An antibody Fv against the flagellar protein FlgN

The surface covered by this antibody was a helical face of FlgN, a flagellar protein from a Candidatus Fermentithermobacillaceae bacterium. It mixed nonpolar side chains, including a phenylalanine, leucines and alanines, with charged lysine, arginine and glutamate. Nothing was measured in a laboratory: the structures were predicted, and every effect was judged from the computed interface.

The target sequence: MTEKTLSFLLREIGSAIDRLIELAEQKTEVIVSGDVTGLNEIVAKEDDVSRSLAALEEERTRLAGPKAEASPEIETLRNSLREKAEKMRVLNERNQELLRQGLKLVEFELKLLMPQPSYKGAPAQGPVLFDHKV

The starting antibody: VH: EVQLVESGGGLVQPGGSLRLSCAASGFTLSNYTISWVRQAPGKGLEWVASIDTEDGSTDYADSVKGRFTISADTSKNTAYLQMNSLRAEDTAVYYCARSKDEAYKFDLWGQGTLVTVSS VL: DIQMTQSPSSLSASVGDRVTITCRASQDIYLGLAWYQQKPGKAPKLLIYSASILQSGVPSRFSGSGSGTDFTLTISSLQPEDFATYYCQQRLDHPWTFGQGTKVEIK

Predicted starting complex, target first:
């Protein structure tokens, strides 16, 4: 019973990560297109799935206990989860880089449009998310 | 477009046989579990059989075990349900459905095929 | 076999109403519940899995909650397209049993 329940919870966790991967792929599309409303909707869905994933992980941890033995089936499921987590990590890093590039582009465009050549004493505030070495 | 299409339903006498097909398009059956779920007229849903298309393992409801055989041909992207020794209580709309990683959450369903077992 | 019991068997509601459907499992199924919607003459459609995770493409007015043996599907503001029969399904163990269904009718 305990090992069957553990394998079930690992599959549920896998399904939740699959949903996060889908959302991360949709997130790439809305970032590239500049769809701010779509981005906000995806982030809200990510938050909901992340809460469900946390609940599944809490239940998994409660059942596994400190000395859970690893069967071949459990190890296969853990390896599958590691692969899914790596795919999600890569997608999230790509999305963060796309957002960073988009923010730099907006900042550059605002500099071209803003009339402030004579008020430029000190450089812009240093330690911000995007750049502190200017 | 991603879809499943059932075929092979019809009218058959008790004790007869029928073979249902479930053709996948827009995706490959590999890495999915294909299940048959039936619904008798005016009744709820009943899981019937499943096949894991990767390793070929099968599972059946007790009500059909020994009479029904599920199979898949990944080269034709199609699953099958061979139904033998049919009974009146097997009368239903038969849906095929897919799930990923043996999670048995059925995220895609066909439109169903009607099987009527009547003398 | 894990038995799934839905309540109510049917209900009538007006557009805009909050609708709640319950599902009870005969044993602990943890978070292993899915909800399906079925309109007359159509195949079922997955709404929710793992008790609370909304399937892609499903409107946010649908939500699910619960764990263990008691589960709830909520439609926050009923729309005309929501009249249908709703089924819960346990995903813990063979056989993969469904509830008997709850028919939602628009007044």

Numbering ran sequentially along each chain. In the starting model, the light chain made most of the contacts. Its first hypervariable loop, CDR-L1, lay against target T5, A55, L56, E59 and L63. CDR-L2 reached target E12, A16, R19, V49 and S52, while CDR-L3 met target K4, F8 and E12. Heavy-chain D101 added a salt bridge to target K84. Each design was built from, and compared with, the best so far, called the incumbent.

The first design made the replacement light-chain I53->G in CDR-L2, and was expected to reduce affinity sharply. The isoleucine had nestled among target A16, R19, V49 and S52, and with glycine the antibody could not be placed reliably. Removing the side chain probably emptied an important nonpolar contact.

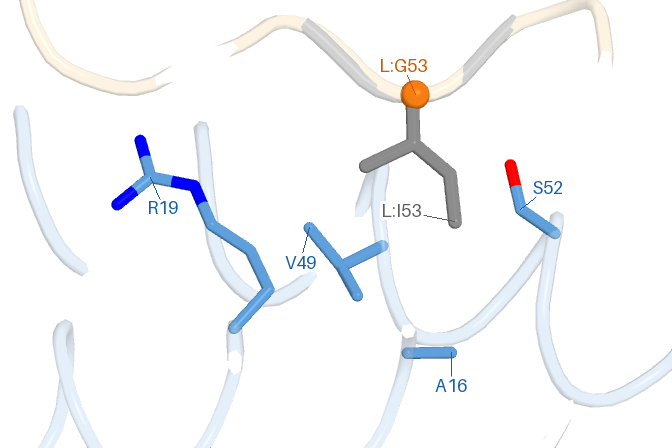
Light-chain I53->G is overlaid on the earlier pose near target A16, R19, V49 and S52, with the old side chain gray, the new residue orange and the target blue. In every panel, a dashed line is a polar contact in that particular model; the text follows the consensus of the predictions, so the two can differ.

Next came heavy-chain K105->Y in CDR-H3, for which a large reduction in affinity was expected. The lysine had only grazed target S15, yet the tyrosine version had no dependable binding arrangement. So faint a contact did not explain the loss.

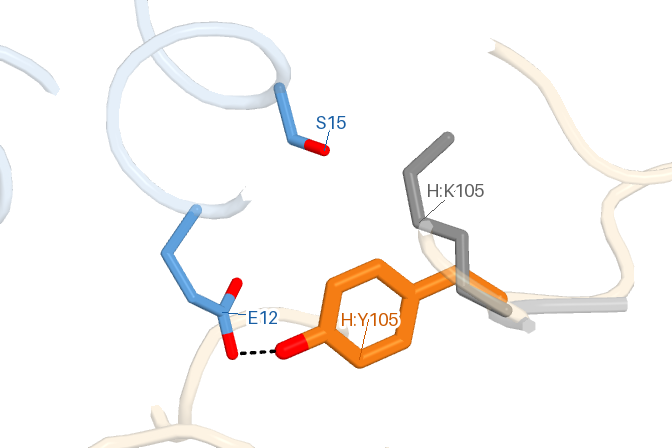
Heavy-chain K105->Y is shown with target E12 and S15.

Light-chain S50->K and Q55->H, both in CDR-L2, were together expected to reduce affinity greatly. The serine had hydrogen-bonded to target E12, and the glutamine had brushed target R19. Afterwards the docking was uncertain. Lysine might seem a natural partner for glutamate, but it may have been too long for a site that suited serine. The two replacements were not separated.

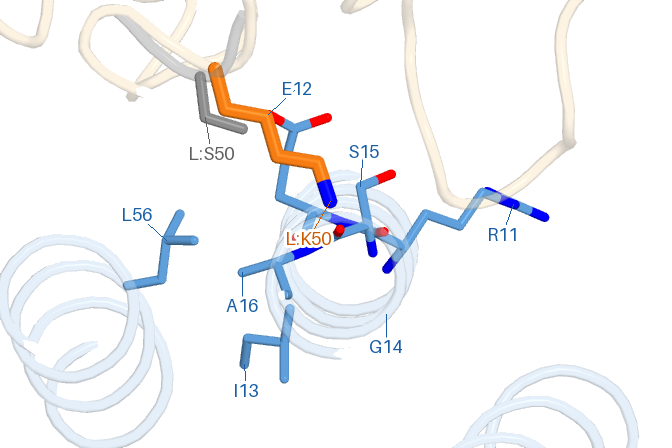
Light-chain S50->K is overlaid on the earlier pose among target residues including R11, E12, S15, A16 and L56.

Pairing light-chain I29->V in CDR-L1 with S56->G in CDR-L2 was expected to leave affinity about the same. Valine skimmed target F8 as isoleucine had. The serine had marginal contacts with target R19, E22 and Q26, of which glycine kept only R19, and light-chain Y30 slipped off target L63. Both replaced positions seemed peripheral, and the incumbent stayed.

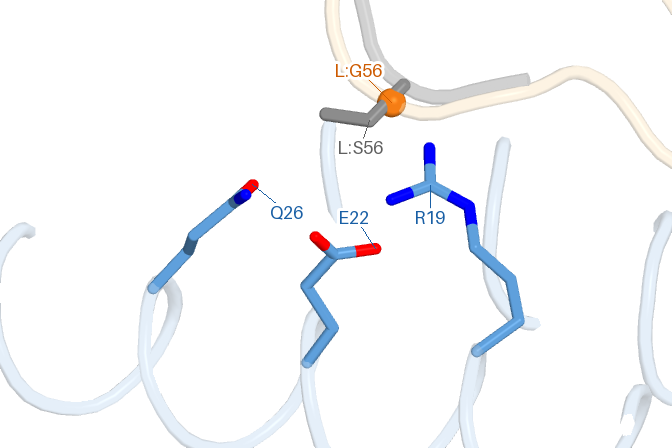
Light-chain S56->G is shown with target R19, E22 and Q26.

A design with light-chain G32->Y in CDR-L1 and R91->Y in CDR-L3 was expected to reduce affinity steeply. The glycine had lain just within reach of target F8 and E12, while the arginine had formed a salt bridge with that glutamate. No trustworthy complex emerged with the tyrosines. Crowding, loss of the charge pair, or both could have been responsible.

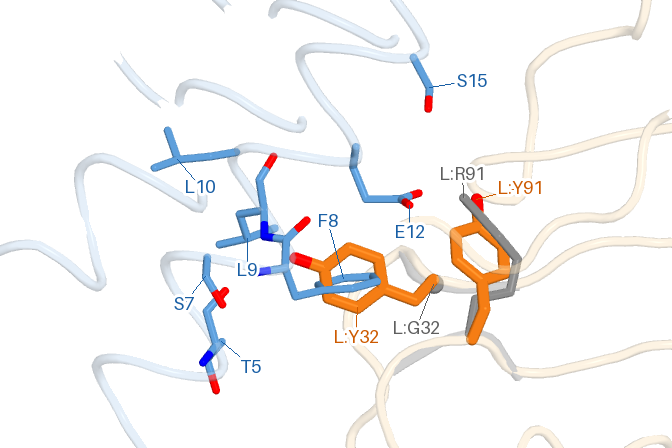
Light-chain G32->Y and R91->Y are overlaid on the earlier pose near target residues including T5, F8, E12 and S15.

Light-chain Y30->F in CDR-L1, combined with light-chain S56->F, was expected to reduce affinity. The tyrosine had rested on target T5, E59 and L63, whereas its replacement, lacking the hydroxyl, rested on T5, F8 and E59. The other phenylalanine traded the serine's glancing contacts for packing against target Q26. Neither replacement could be blamed alone.

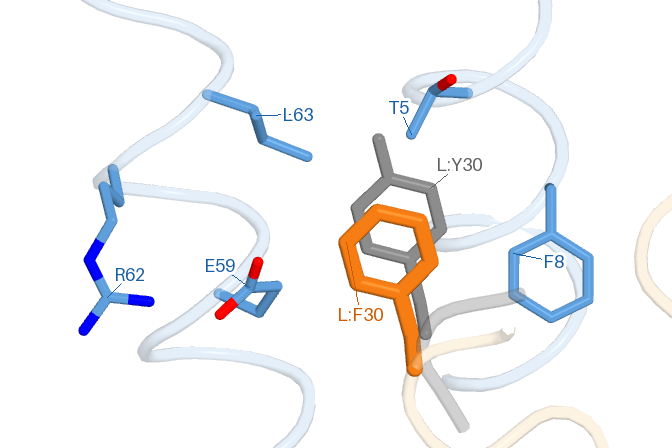
Light-chain Y30->F is shown with target T5, F8, E59, R62 and L63.

With light-chain L54->W in CDR-L2, affinity was expected to be much reduced. The backbone hydrogen bond to target R19 survived and the tryptophan gained a contact with target D48, but light-chain Y30 lost target L63. The bulky ring may have disturbed the fit, although these contacts did not clearly account for so large an effect.

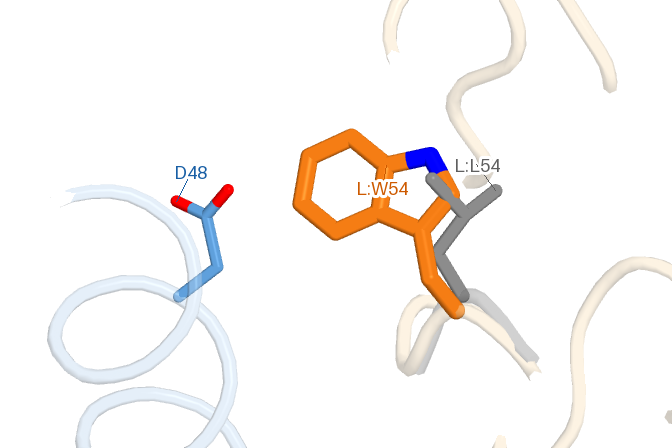
Light-chain L54->W is shown with target D48.

Light-chain G32->V, made on its own, was expected to reduce affinity severely. Glycine had sat close to target F8 and E12, and with valine no convincing placement was found. Since the design with tyrosine here had also fared badly, the position probably had little room for a side chain, or needed glycine's backbone flexibility.

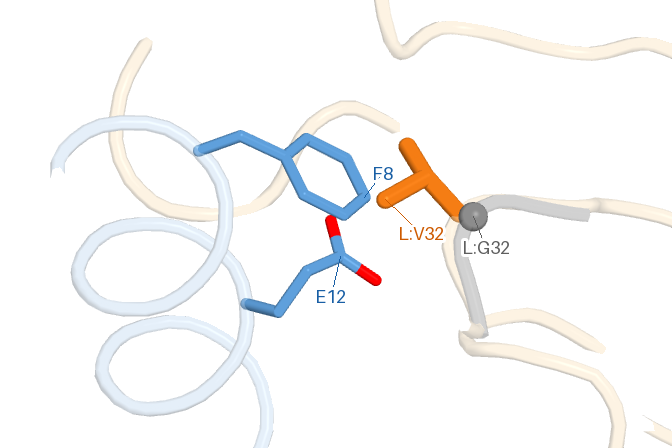
Light-chain G32->V is overlaid on the earlier pose beside target F8 and E12.

Light-chain L92->Y in CDR-L3 was expected to enhance affinity. Leucine had leaned only on target F8. Tyrosine covered target K4, T5 and F8 and hydrogen-bonded to T5, although light-chain Y30 lost target L63. A broad ring with a polar tip apparently suited this partly polar patch. This design became the incumbent.

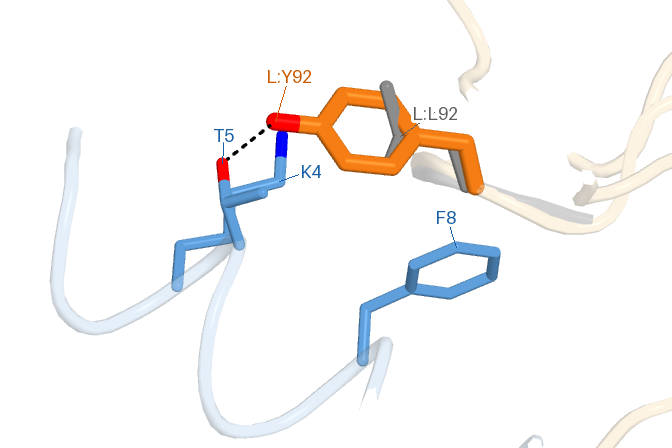
Light-chain L92->Y is shown with target K4, T5 and F8.

On that background, light-chain Y49->T in the framework and D93->Y in CDR-L3 were expected to reduce affinity markedly. The original tyrosine had lain against target S15, and the aspartate had both packed against target K4 and formed a salt bridge with it. The new design could not be docked with confidence. Losing either the ring or the charge could have mattered.

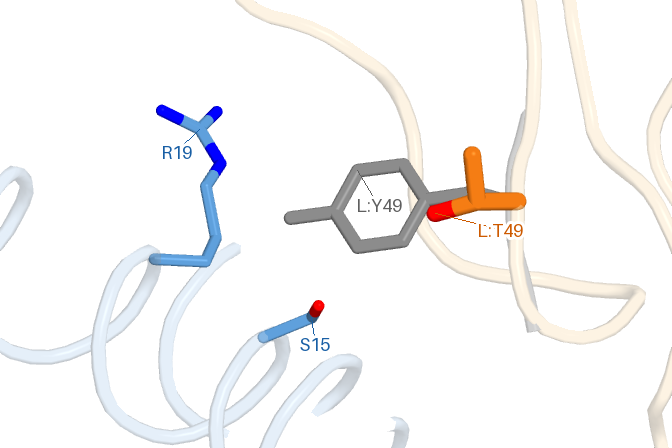
Light-chain Y49->T is shown with target S15 and R19.

For heavy-chain A103->L in CDR-H3, essentially no change in affinity was expected. Alanine had scarcely reached target S15, whereas leucine pressed on R11 and S15. Heavy-chain K105 gained a hydrogen bond to target S15, and light-chain Y92 a backbone hydrogen bond to target K4, but light-chain Y49 lost its packing on target S15. The added contacts brought no clear advantage, so the incumbent remained.

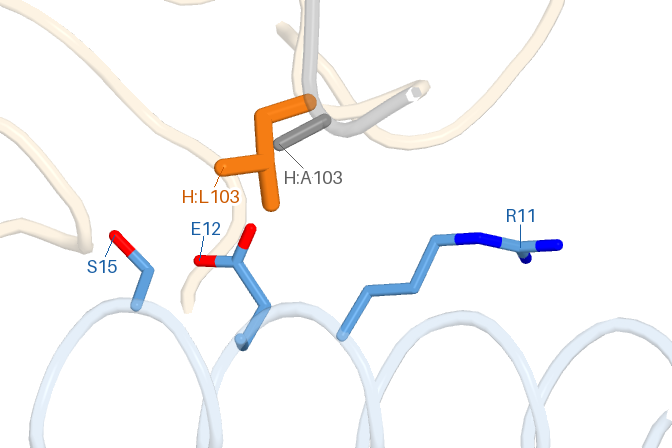
Heavy-chain A103->L is shown with target R11, E12 and S15.

Light-chain L31->F in CDR-L1, together with light-chain I53->D, was expected to reduce affinity drastically. The leucine had contacted target A55 and L56, and the isoleucine target A16, R19, V49 and S52. No reliable complex was predicted afterwards. Given the earlier glycine result, putting a charge in the isoleucine's largely nonpolar site was a plausible cause.

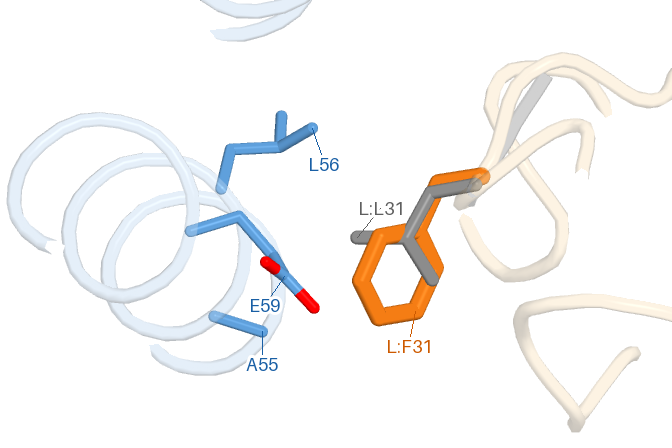
Light-chain L31->F is overlaid on the earlier pose near target A55, L56 and E59.

Combining heavy-chain A103->L with light-chain L31->F was expected to enhance affinity. The new leucine again reached target R11 and S15, while phenylalanine kept target A55 and L56 and added E59. Light-chain Y30 regained target L63, light-chain Y92 gained a backbone hydrogen bond to target K4, and heavy-chain D101 lost its salt bridge with target K84. Because the heavy-chain replacement alone had been neutral, the larger ring probably supplied the gain, by itself or in concert with the leucine. That also pointed to the aspartate as the previous design's problem. Both replacements joined the incumbent.

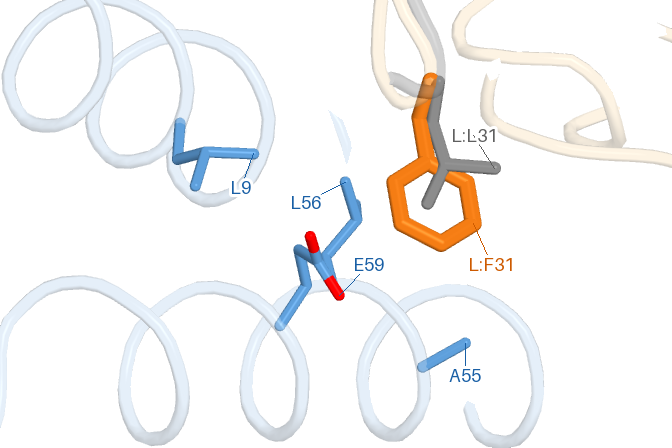
Light-chain L31->F is shown with target L9, A55, L56 and E59.

Light-chain R91->L was expected to reduce affinity by a wide margin. The salt bridge with target E12 disappeared, leucine merely brushed target F8, and light-chain Y30 came away from target L63. This single replacement suggested that the charge pair was important, in line with the earlier design carrying tyrosine here.

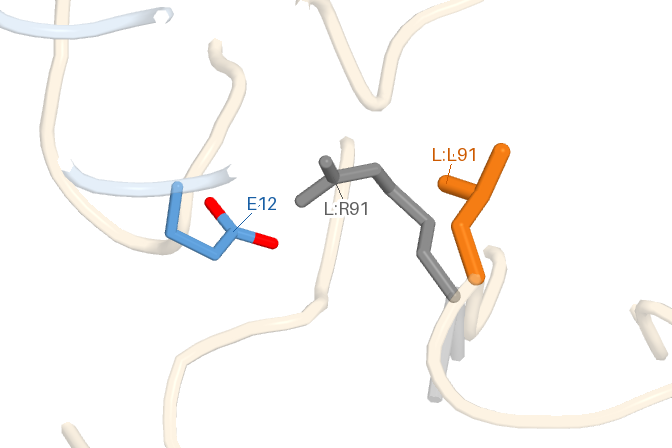
Light-chain R91->L is shown with target E12.

Light-chain S56->D was expected to leave affinity roughly unchanged. In place of serine's faint contacts, aspartate packed against target R19, formed a salt bridge with it and hydrogen-bonded to target Q26. At the rim of an interface, such bonds may only repay the cost of displacing water. The replacement was not kept.

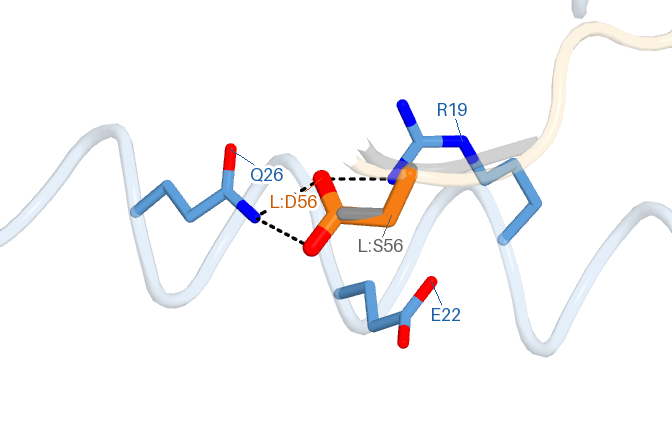
Light-chain S56->D is shown with target R19, E22 and Q26.

The best design overall therefore carried heavy-chain A103->L with light-chain L31->F and L92->Y. Its interface was confidently modelled, and its replacements were together expected to enhance affinity greatly over the start.

Its sequence: VH: EVQLVESGGGLVQPGGSLRLSCAASGFTLSNYTISWVRQAPGKGLEWVASIDTEDGSTDYADSVKGRFTISADTSKNTAYLQMNSLRAEDTAVYYCARSKDELYKFDLWGQGTLVTVSS VL: DIQMTQSPSSLSASVGDRVTITCRASQDIYFGLAWYQQKPGKAPKLLIYSASILQSGVPSRFSGSGSGTDFTLTISSLQPEDFATYYCQQRYDHPWTFGQGTKVEIK

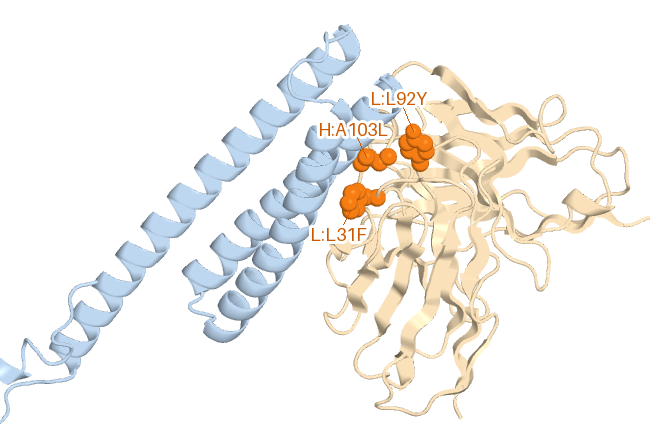
The whole final complex is shown with the target pale blue, the antibody pale orange and the side chains that differ from the start as orange spheres.

The predictions favored an interface carried mainly by the light chain. They preferred aromatic rings at light-chain 92, where tyrosine covered target K4, T5 and F8, and at light-chain 31, where phenylalanine covered target A55, L56 and E59, accompanied by leucine at heavy-chain 103. They favored keeping nonpolar light-chain I53 against target A16 and R19, positive light-chain R91 opposite target E12, and tiny light-chain G32. Evidence from paired replacements also supported, less firmly, keeping light-chain Y30, Y49, S50 and D93. They disfavored tryptophan at light-chain 54 and tyrosine at heavy-chain 105, and gave no clear reward for extra polar bonds at light-chain 56.